User: The target is a response regulator from Clostridium.

Target sequence: MKKILVINDSKFESYILKDLLTQLGYEVKITNEYSAIYEINNYSPDVVIANLIMKEISGDLLIKKIKDMKKDTKCLLSSCNDLNIEDYRYNKVDGIIKTPVNLEGLSAMLKSFSTVNNKERFSFCPFCGGKIGEQLYAFCPYCGSRLKDENKYKIGL

Starting nanobody, numbered sequentially like the target: QVQLVESGGGLVQSGDSLRLSCTASGRTFKIDIMGWYRQAPGKRRELVADIFSPGLPVYADSVKGRFTISRDNTKDTVYLQMNSLKPEDTAVYYCNAYIRAVTTDYWGKGTQVTVSS

Here is the predicted structure of the unmutated complex.
């Protein structure tokens, strides 16, 4: 079972997120920005969800250091604002969670990390933009271009 | 343009102590993280210690209990007190500063630390 560390200075937001993640079957621990580094070493989470705006240390700064310590840990940044993940690529943020969150959105985001051992899946052809979904094709059914990992690409609508 | 100047490296014997310092100049933005990385010959650069501007330190497991990082925000200076040095600590030590406002890491030229047995 994957372990998730929630880093937030709001107890209310932390318990909401813990409740939802526990419903999805994860083991969850809550901490604040001051204890986060300690918990990274002692709890060894598979996934970190850090809130962007916290009193003393922002979530993107924490993620930068967490990735320096544990490069394979998946780190998500949460915010009530619309964030562009490209603004956080330097800090190696793996995904954005917009709050308030629901079960479906959390499940979809976390499942994308569960397939990290699977070959890359295309939703769209990288050459023509046609939607291919999760079906496996050697060649795009719309433009004919050879797809990466040709035995794994699928047609989808 | 930020410049980082390290000092305090040298040749010491196993068990000795050294104190590194690094001063940043030429900046107009807050330095959010200052710290030290090291690189031994043939190895990748690795984190030694970082310290956030509020004073929260982060240490690599290999140096916990032996090294202490501190910073003086009024002088934009970071210090690394290295105690109980081991031959495995031999490396070039690089000062690092991260400025969130411009999403940029700055690096010093490095200072050699050599620990003989």

Expert: All structures and binding changes here are computational predictions, not experimental observations.

User: Is binding impaired by the nanobody replacements Asp32 to Asn, Phe52 to Thr and Pro54 to Arg? On the target, Asp32 (CDR1) touches Leu61, Phe52 (CDR2) lies against Ile57, Leu61, Leu62 and Lys65, and Pro54 (CDR2) grazes Glu56 and Ile57.

Expert: Yes, predicted binding is severely impaired, and no reliable pose emerges. Threonine may be too small to cover that hydrophobic patch, but the three effects can't be separated. The starting design remains the baseline.

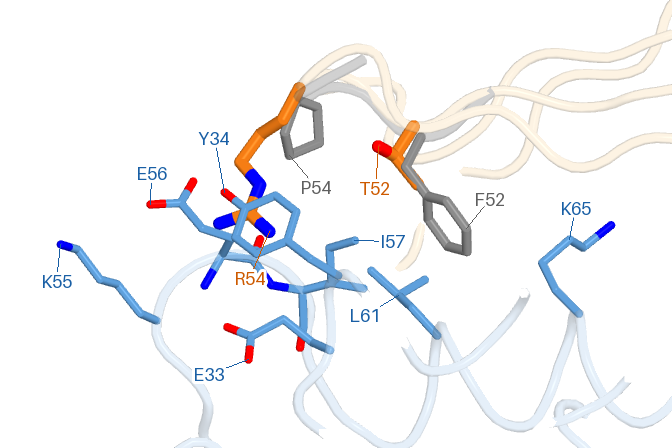
Phe52 to Thr and Pro54 to Arg overlaid on the baseline pose near target Glu56, Ile57 and Leu61, with old side chains gray, new ones orange and target residues blue. Here and below, any dashes link polar atoms that lie close in one sampled model; the discussion ignores those that don't recur across predictions.

User: Is a variant with just Pro54 to Val, beside the target's Glu56 and Ile57, worth synthesizing for tighter binding?

Expert: Yes, likely worth it: predicted binding improves. Valine rests against both residues where proline only brushed them, so its branched, nonpolar side chain probably fills the space better. This becomes the baseline.

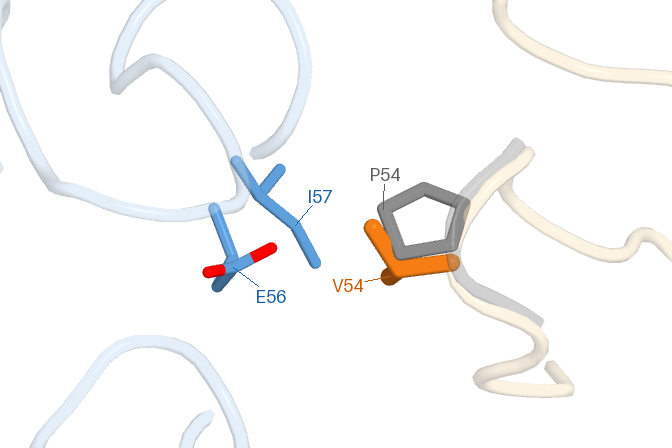
Pro54 to Val beside target Glu56 and Ile57.

User: How would binding shift with Leu56 to Ile, Val58 to Phe and Arg100 to Lys? In CDR2, Leu56 touches the target's Tyr34 and Ile57, and Val58 its Ile37 and Met69. Arg100 in CDR3 hydrogen-bonds to target Ser58 and forms a salt bridge with Asp60.

Expert: It is predicted to weaken, so the baseline stays. The binder's Ile56 loses Ile57, its Phe58 adds the target's Lys65, and its Lys100 keeps both polar links but packs less against Asp60. The binder's Ile33 and Tyr37 also lose Lys65. These losses may outweigh the added contact.

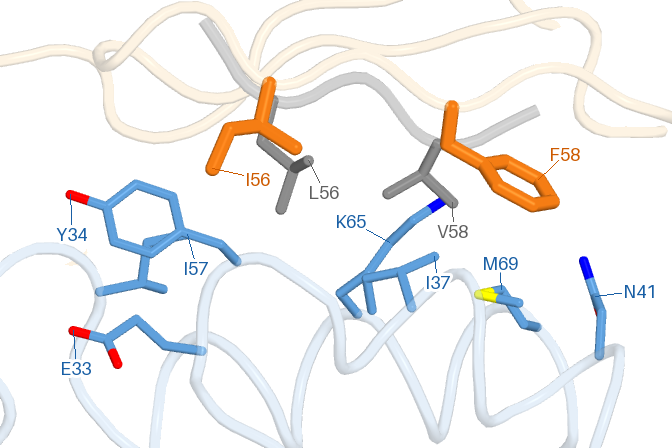
Val58 to Phe and Leu56 to Ile near target Tyr34, Ile37, Ile57, Lys65 and Met69.

User: Describe how a variant with Asp32 to Asn, Arg100 to Lys and Asp105 to Asn binds. Asp32 touches the target's Leu61 and Arg100 its Ser58 and Asp60. Asp105 in CDR3 pairs with target Lys64 and hydrogen-bonds to Tyr90.

Expert: It is predicted to bind far more weakly than the baseline, with no dependable pose. Neutral asparagine can't form the salt bridge to Lys64, one plausible cause among the three replacements.

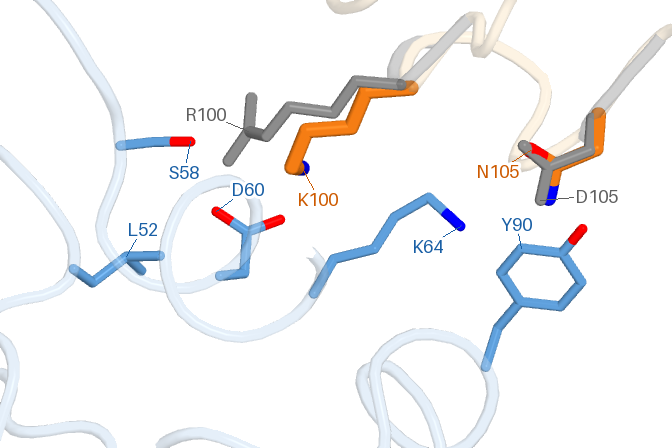
Arg100 to Lys and Asp105 to Asn overlaid on the baseline pose near target Ser58, Asp60, Lys64 and Tyr90.

User: Thr103 in CDR3 sits against the target's Tyr90. With Thr103 to Asn, does the binder still hold on as well?

Expert: Yes, about as well in the model. Asparagine keeps that contact, suggesting either small polar side chain serves. The baseline keeps threonine.

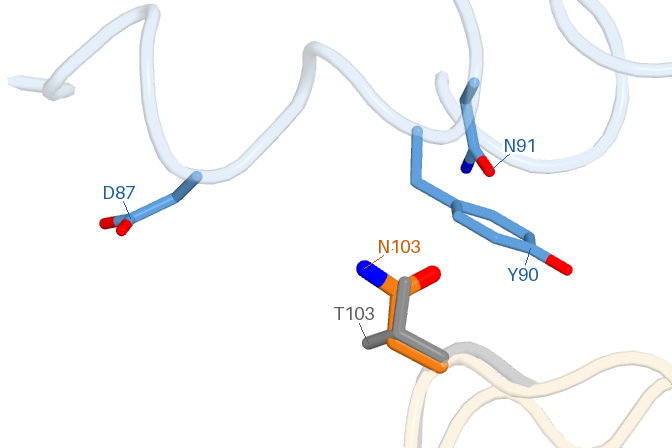
Thr103 to Asn near target Asp87, Tyr90 and Asn91.

User: Is binding impaired by Asp32 to Leu, Asp50 to Met and Asp105 to Trp? Asp32 touches the target's Leu61 and Asp105 its Lys64 and Tyr90. Asp50 in CDR2 forms a salt bridge with target Lys65, though it also lies near the like-charged Asp68.

Expert: Yes, heavily, by prediction, and the variant has no trustworthy pose. Both target lysines lose their acidic partners, which probably costs more than relieving the repulsion from Asp68 gains.

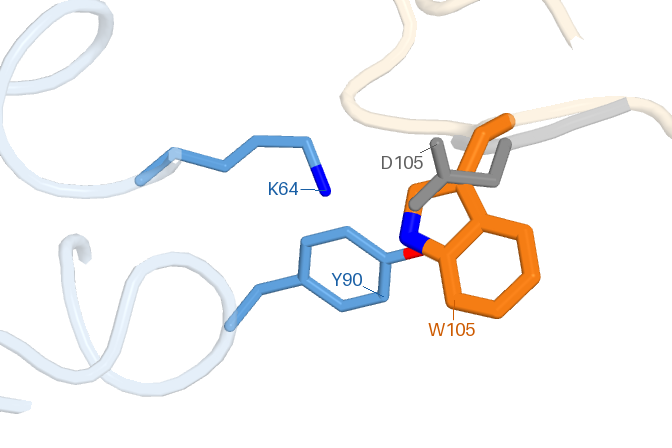
Asp105 to Trp overlaid on the baseline pose beside target Lys64 and Tyr90.

User: Is Phe52 to Met worth making for tighter binding? In the baseline, the ring lies against the target's Ile57, Leu61 and Lys65.

Expert: No, it is predicted to bind much worse, without a credible pose. Methionine is hydrophobic too, so this patch seems to need the broad, rigid face of the ring, which a flexible chain can't supply.

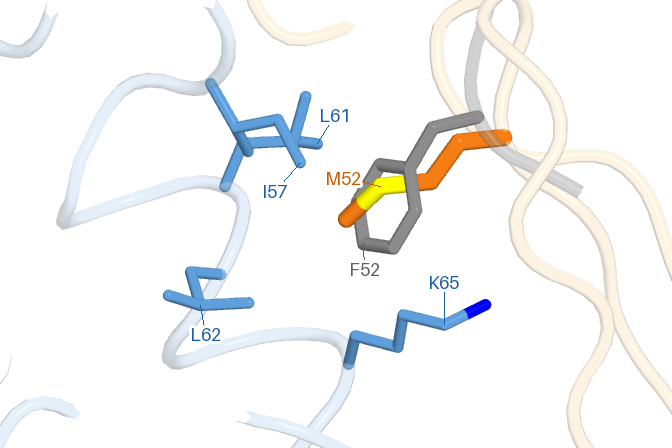
Phe52 to Met among target Ile57, Leu61, Leu62 and Lys65.

User: How would binding shift with Asp32 to Asn, Leu56 to Phe and Thr103 to Leu? On the target, Asp32 touches Leu61, Leu56 meets Tyr34 and Ile57, and Thr103 meets Tyr90.

Expert: It would likely weaken sharply, and the model can't place it with confidence. The bulkier side chains may crowd the tyrosines. Asp32 to Asn also recurs in poorly scoring variants, but never alone, so the cause stays open.

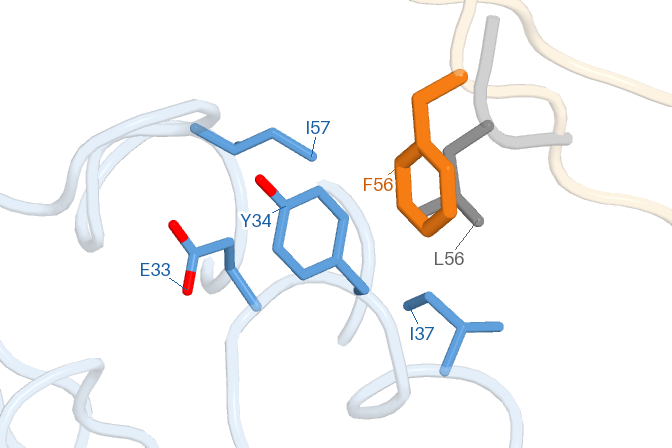
Leu56 to Phe near target Glu33, Tyr34, Ile37 and Ile57.

User: Describe how a variant with Ile33 to Leu, Val58 to Phe and Arg100 to Lys binds. Ile33 in CDR1 touches the target's Leu61 and Lys65, Val58 its Ile37 and Met69, and Arg100 its Ser58 and Asp60.

Expert: It is predicted to bind more tightly and becomes the baseline. The binder's Leu33 only skims Lys65, Phe58 spans Ile37, Lys65 and Met69, and Lys100 keeps arginine's contacts. Its Asp50 no longer sits close to the target's Asp68, while Tyr37 loses its bond to Lys65 and Leu56 loses Ile57.

The earlier, weaker variant with Phe58 and Lys100 differs only at binder positions 33 and 56. Leucine at one or both apparently suits this combination, though the contacts don't clearly show why.

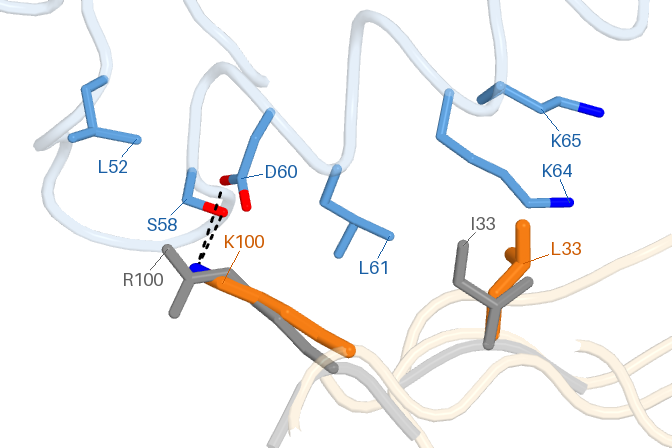
Arg100 to Lys and Ile33 to Leu near target Ser58, Asp60, Leu61 and Lys65.

User: Thr104 in CDR3 only brushes the target's Tyr90. Does the Thr104 to Ser variant hold on as well as before?

Expert: Yes, predicted binding is about the same. Serine makes the same glancing contact, so threonine's methyl group probably contributes little. The baseline is unchanged.

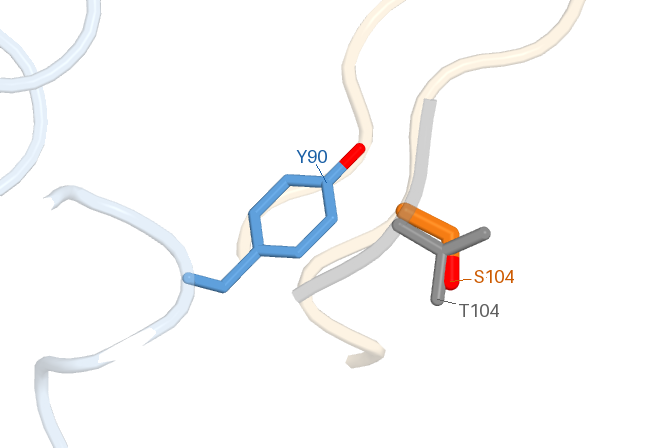
Thr104 to Ser beside target Tyr90.

User: Is binding impaired by Tyr98 to Glu, Thr103 to Ile and Asp105 to Met? Tyr98 in CDR3 lies against the target's Leu61, Lys64 and Tyr90 and hydrogen-bonds to its Asn91. Thr103 touches Tyr90, and Asp105 binds Lys64 and Tyr90.

Expert: Yes, the predicted loss is large, and no convincing pose remains. Removing an aromatic ring and a salt-bridge partner together probably undoes the grip around the target's Lys64 and Tyr90.

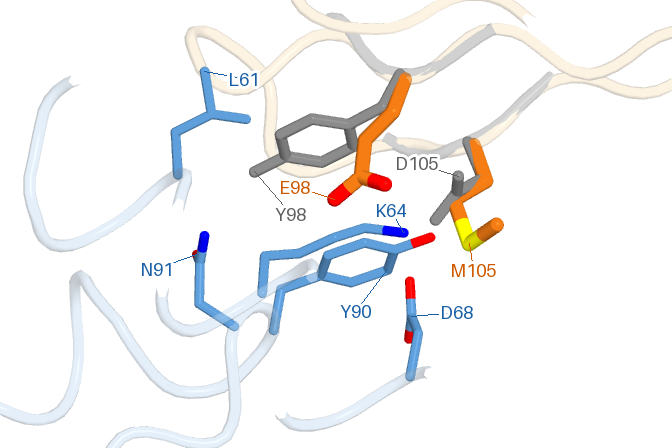
Tyr98 to Glu and Asp105 to Met overlaid on the baseline pose near target Leu61, Lys64, Tyr90 and Asn91.

User: Would Phe58 to Leu be worth synthesizing for tighter binding? Phe58 covers the target's Ile37, Lys65 and Met69.

Expert: No, predicted binding is much worse. Leucine keeps Ile37 and Met69 but misses Lys65. The binder's Leu33 gains the target's Lys64, but its Asp50 is again near Asp68 and its Tyr98 loses the bond to Asn91. The ring's longer reach may help seat the whole interface in this baseline.

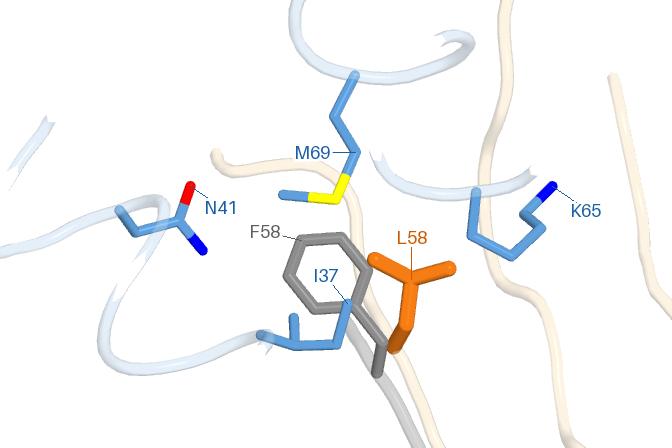
Phe58 to Leu near target Ile37, Asn41, Lys65 and Met69.

User: How would binding shift with Tyr98 to Glu alone, where tyrosine meets the target's Leu61, Lys64, Tyr90 and Asn91?

Expert: It is predicted to weaken greatly, with no reliable pose, so this replacement suffices without the other two. Glutamate could in principle pair with Lys64, but the site appears to need the ring's packing more than a charge.

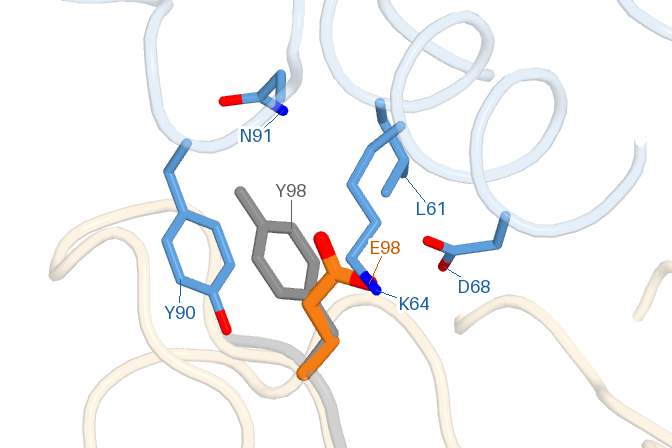
Tyr98 to Glu overlaid on the baseline pose near target Leu61, Lys64, Tyr90 and Asn91.

User: Describe how Tyr98 to Asp, Lys100 to His and Thr104 to Trp bind together. On the target, Tyr98 sits among Leu61, Lys64 and Tyr90, Lys100 binds Ser58 and Asp60, and Thr104 grazes Tyr90.

Expert: Far more weakly than the baseline, the model predicts, and the pose is uncertain. Aspartate probably shares glutamate's problem, and the shorter, mostly neutral histidine is a poor partner for Asp60. Tryptophan's part is unknown.

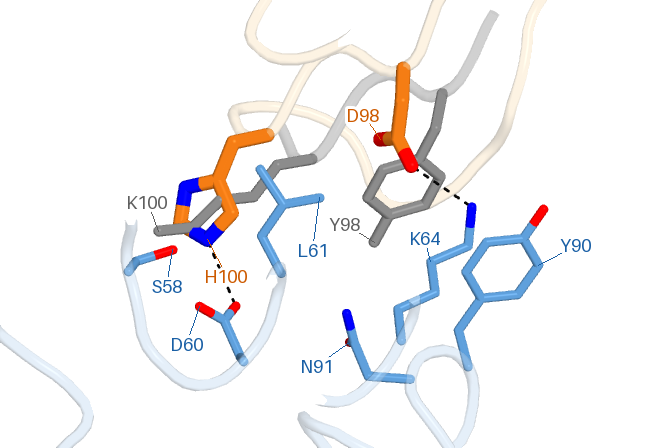
Tyr98 to Asp and Lys100 to His near target Ser58, Asp60, Leu61, Lys64 and Tyr90.

User: Does the binder hold on as well with Val54 to Ala, Tyr98 to Ile and Thr103 to Trp? Val54 touches the target's Ile57, Tyr98 its Leu61, Lys64, Tyr90 and Asn91, and Thr103 its Tyr90.

Expert: No, it is expected to hold on much less well, with no dependable pose. Isoleucine lacks tyrosine's ring and hydroxyl, alanine offers less surface, and tryptophan may crowd Tyr90. Any of these could contribute.

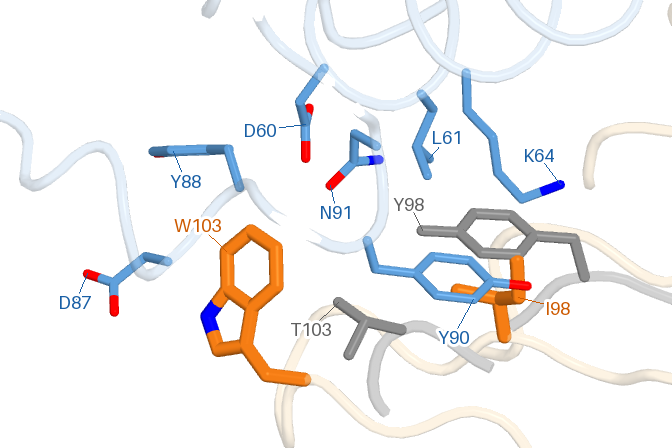
Tyr98 to Ile and Thr103 to Trp near target Leu61, Lys64, Tyr90 and Asn91.

User: Is binding impaired by Phe52 to His, Tyr98 to Lys and Asp105 to Gly? On the target, Phe52 covers Ile57, Leu61 and Lys65, Tyr98 meets Leu61, Lys64, Tyr90 and Asn91, and Asp105 binds Lys64 and Tyr90.

Expert: Yes, drastically in the prediction, leaving no credible pose. Histidine makes a hydrophobic contact more polar, and lysine brings positive charge toward the target's Lys64 just as its acidic partner disappears. All three plausibly hurt.

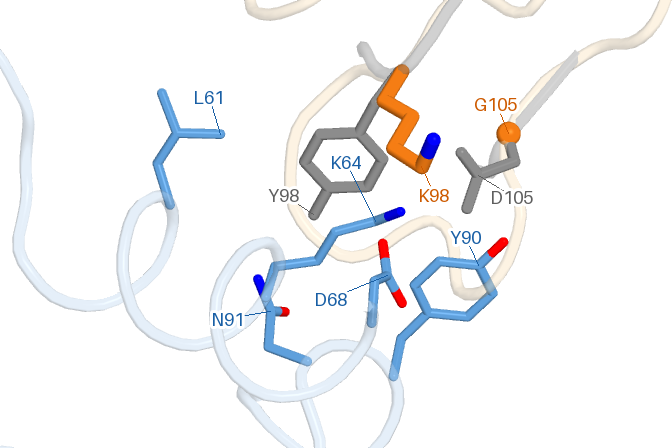
Tyr98 to Lys and Asp105 to Gly overlaid on the baseline pose near target Leu61, Lys64 and Tyr90.

User: Which design comes out best overall?

Expert: The one carrying Ile33 to Leu, Pro54 to Val, Val58 to Phe and Arg100 to Lys. It is predicted to bind far better than the start, with a confidently modelled interface.

Its sequence: QVQLVESGGGLVQSGDSLRLSCTASGRTFKIDLMGWYRQAPGKRRELVADIFSVGLPFYADSVKGRFTISRDNTKDTVYLQMNSLKPEDTAVYYCNAYIKAVTTDYWGKGTQVTVSS

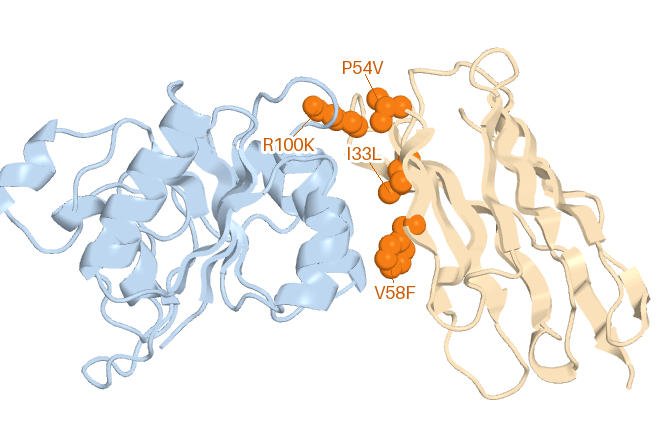
The final complex, with the target pale blue, the binder pale orange and side chains that differ from the start as orange spheres.

User: What does this target want from a binder?

Expert: The predictions favor aromatic rings against its helical surface: binder Phe52 on Ile57, Leu61 and Lys65, Phe58 on Ile37, Lys65 and Met69, and Tyr98 on Leu61, Lys64 and Tyr90, with a hydrogen bond to Asn91. Each has a single replacement that sharply lowers predicted binding. Nonpolar Val54 adds packing on the target's Ile57.

Around these, they favor complementary charges: binder Asp50 for Lys65, Asp105 for Lys64, and lysine or arginine at 100 for Asp60. That evidence is less direct, as is the case for keeping binder Asp32 and Leu56, because these changed only in combinations. Binder positions 103 and 104 tolerate small polar substitutes. Avoid trading the rings for smaller or charged side chains, or stripping the target's lysines of their acidic partners.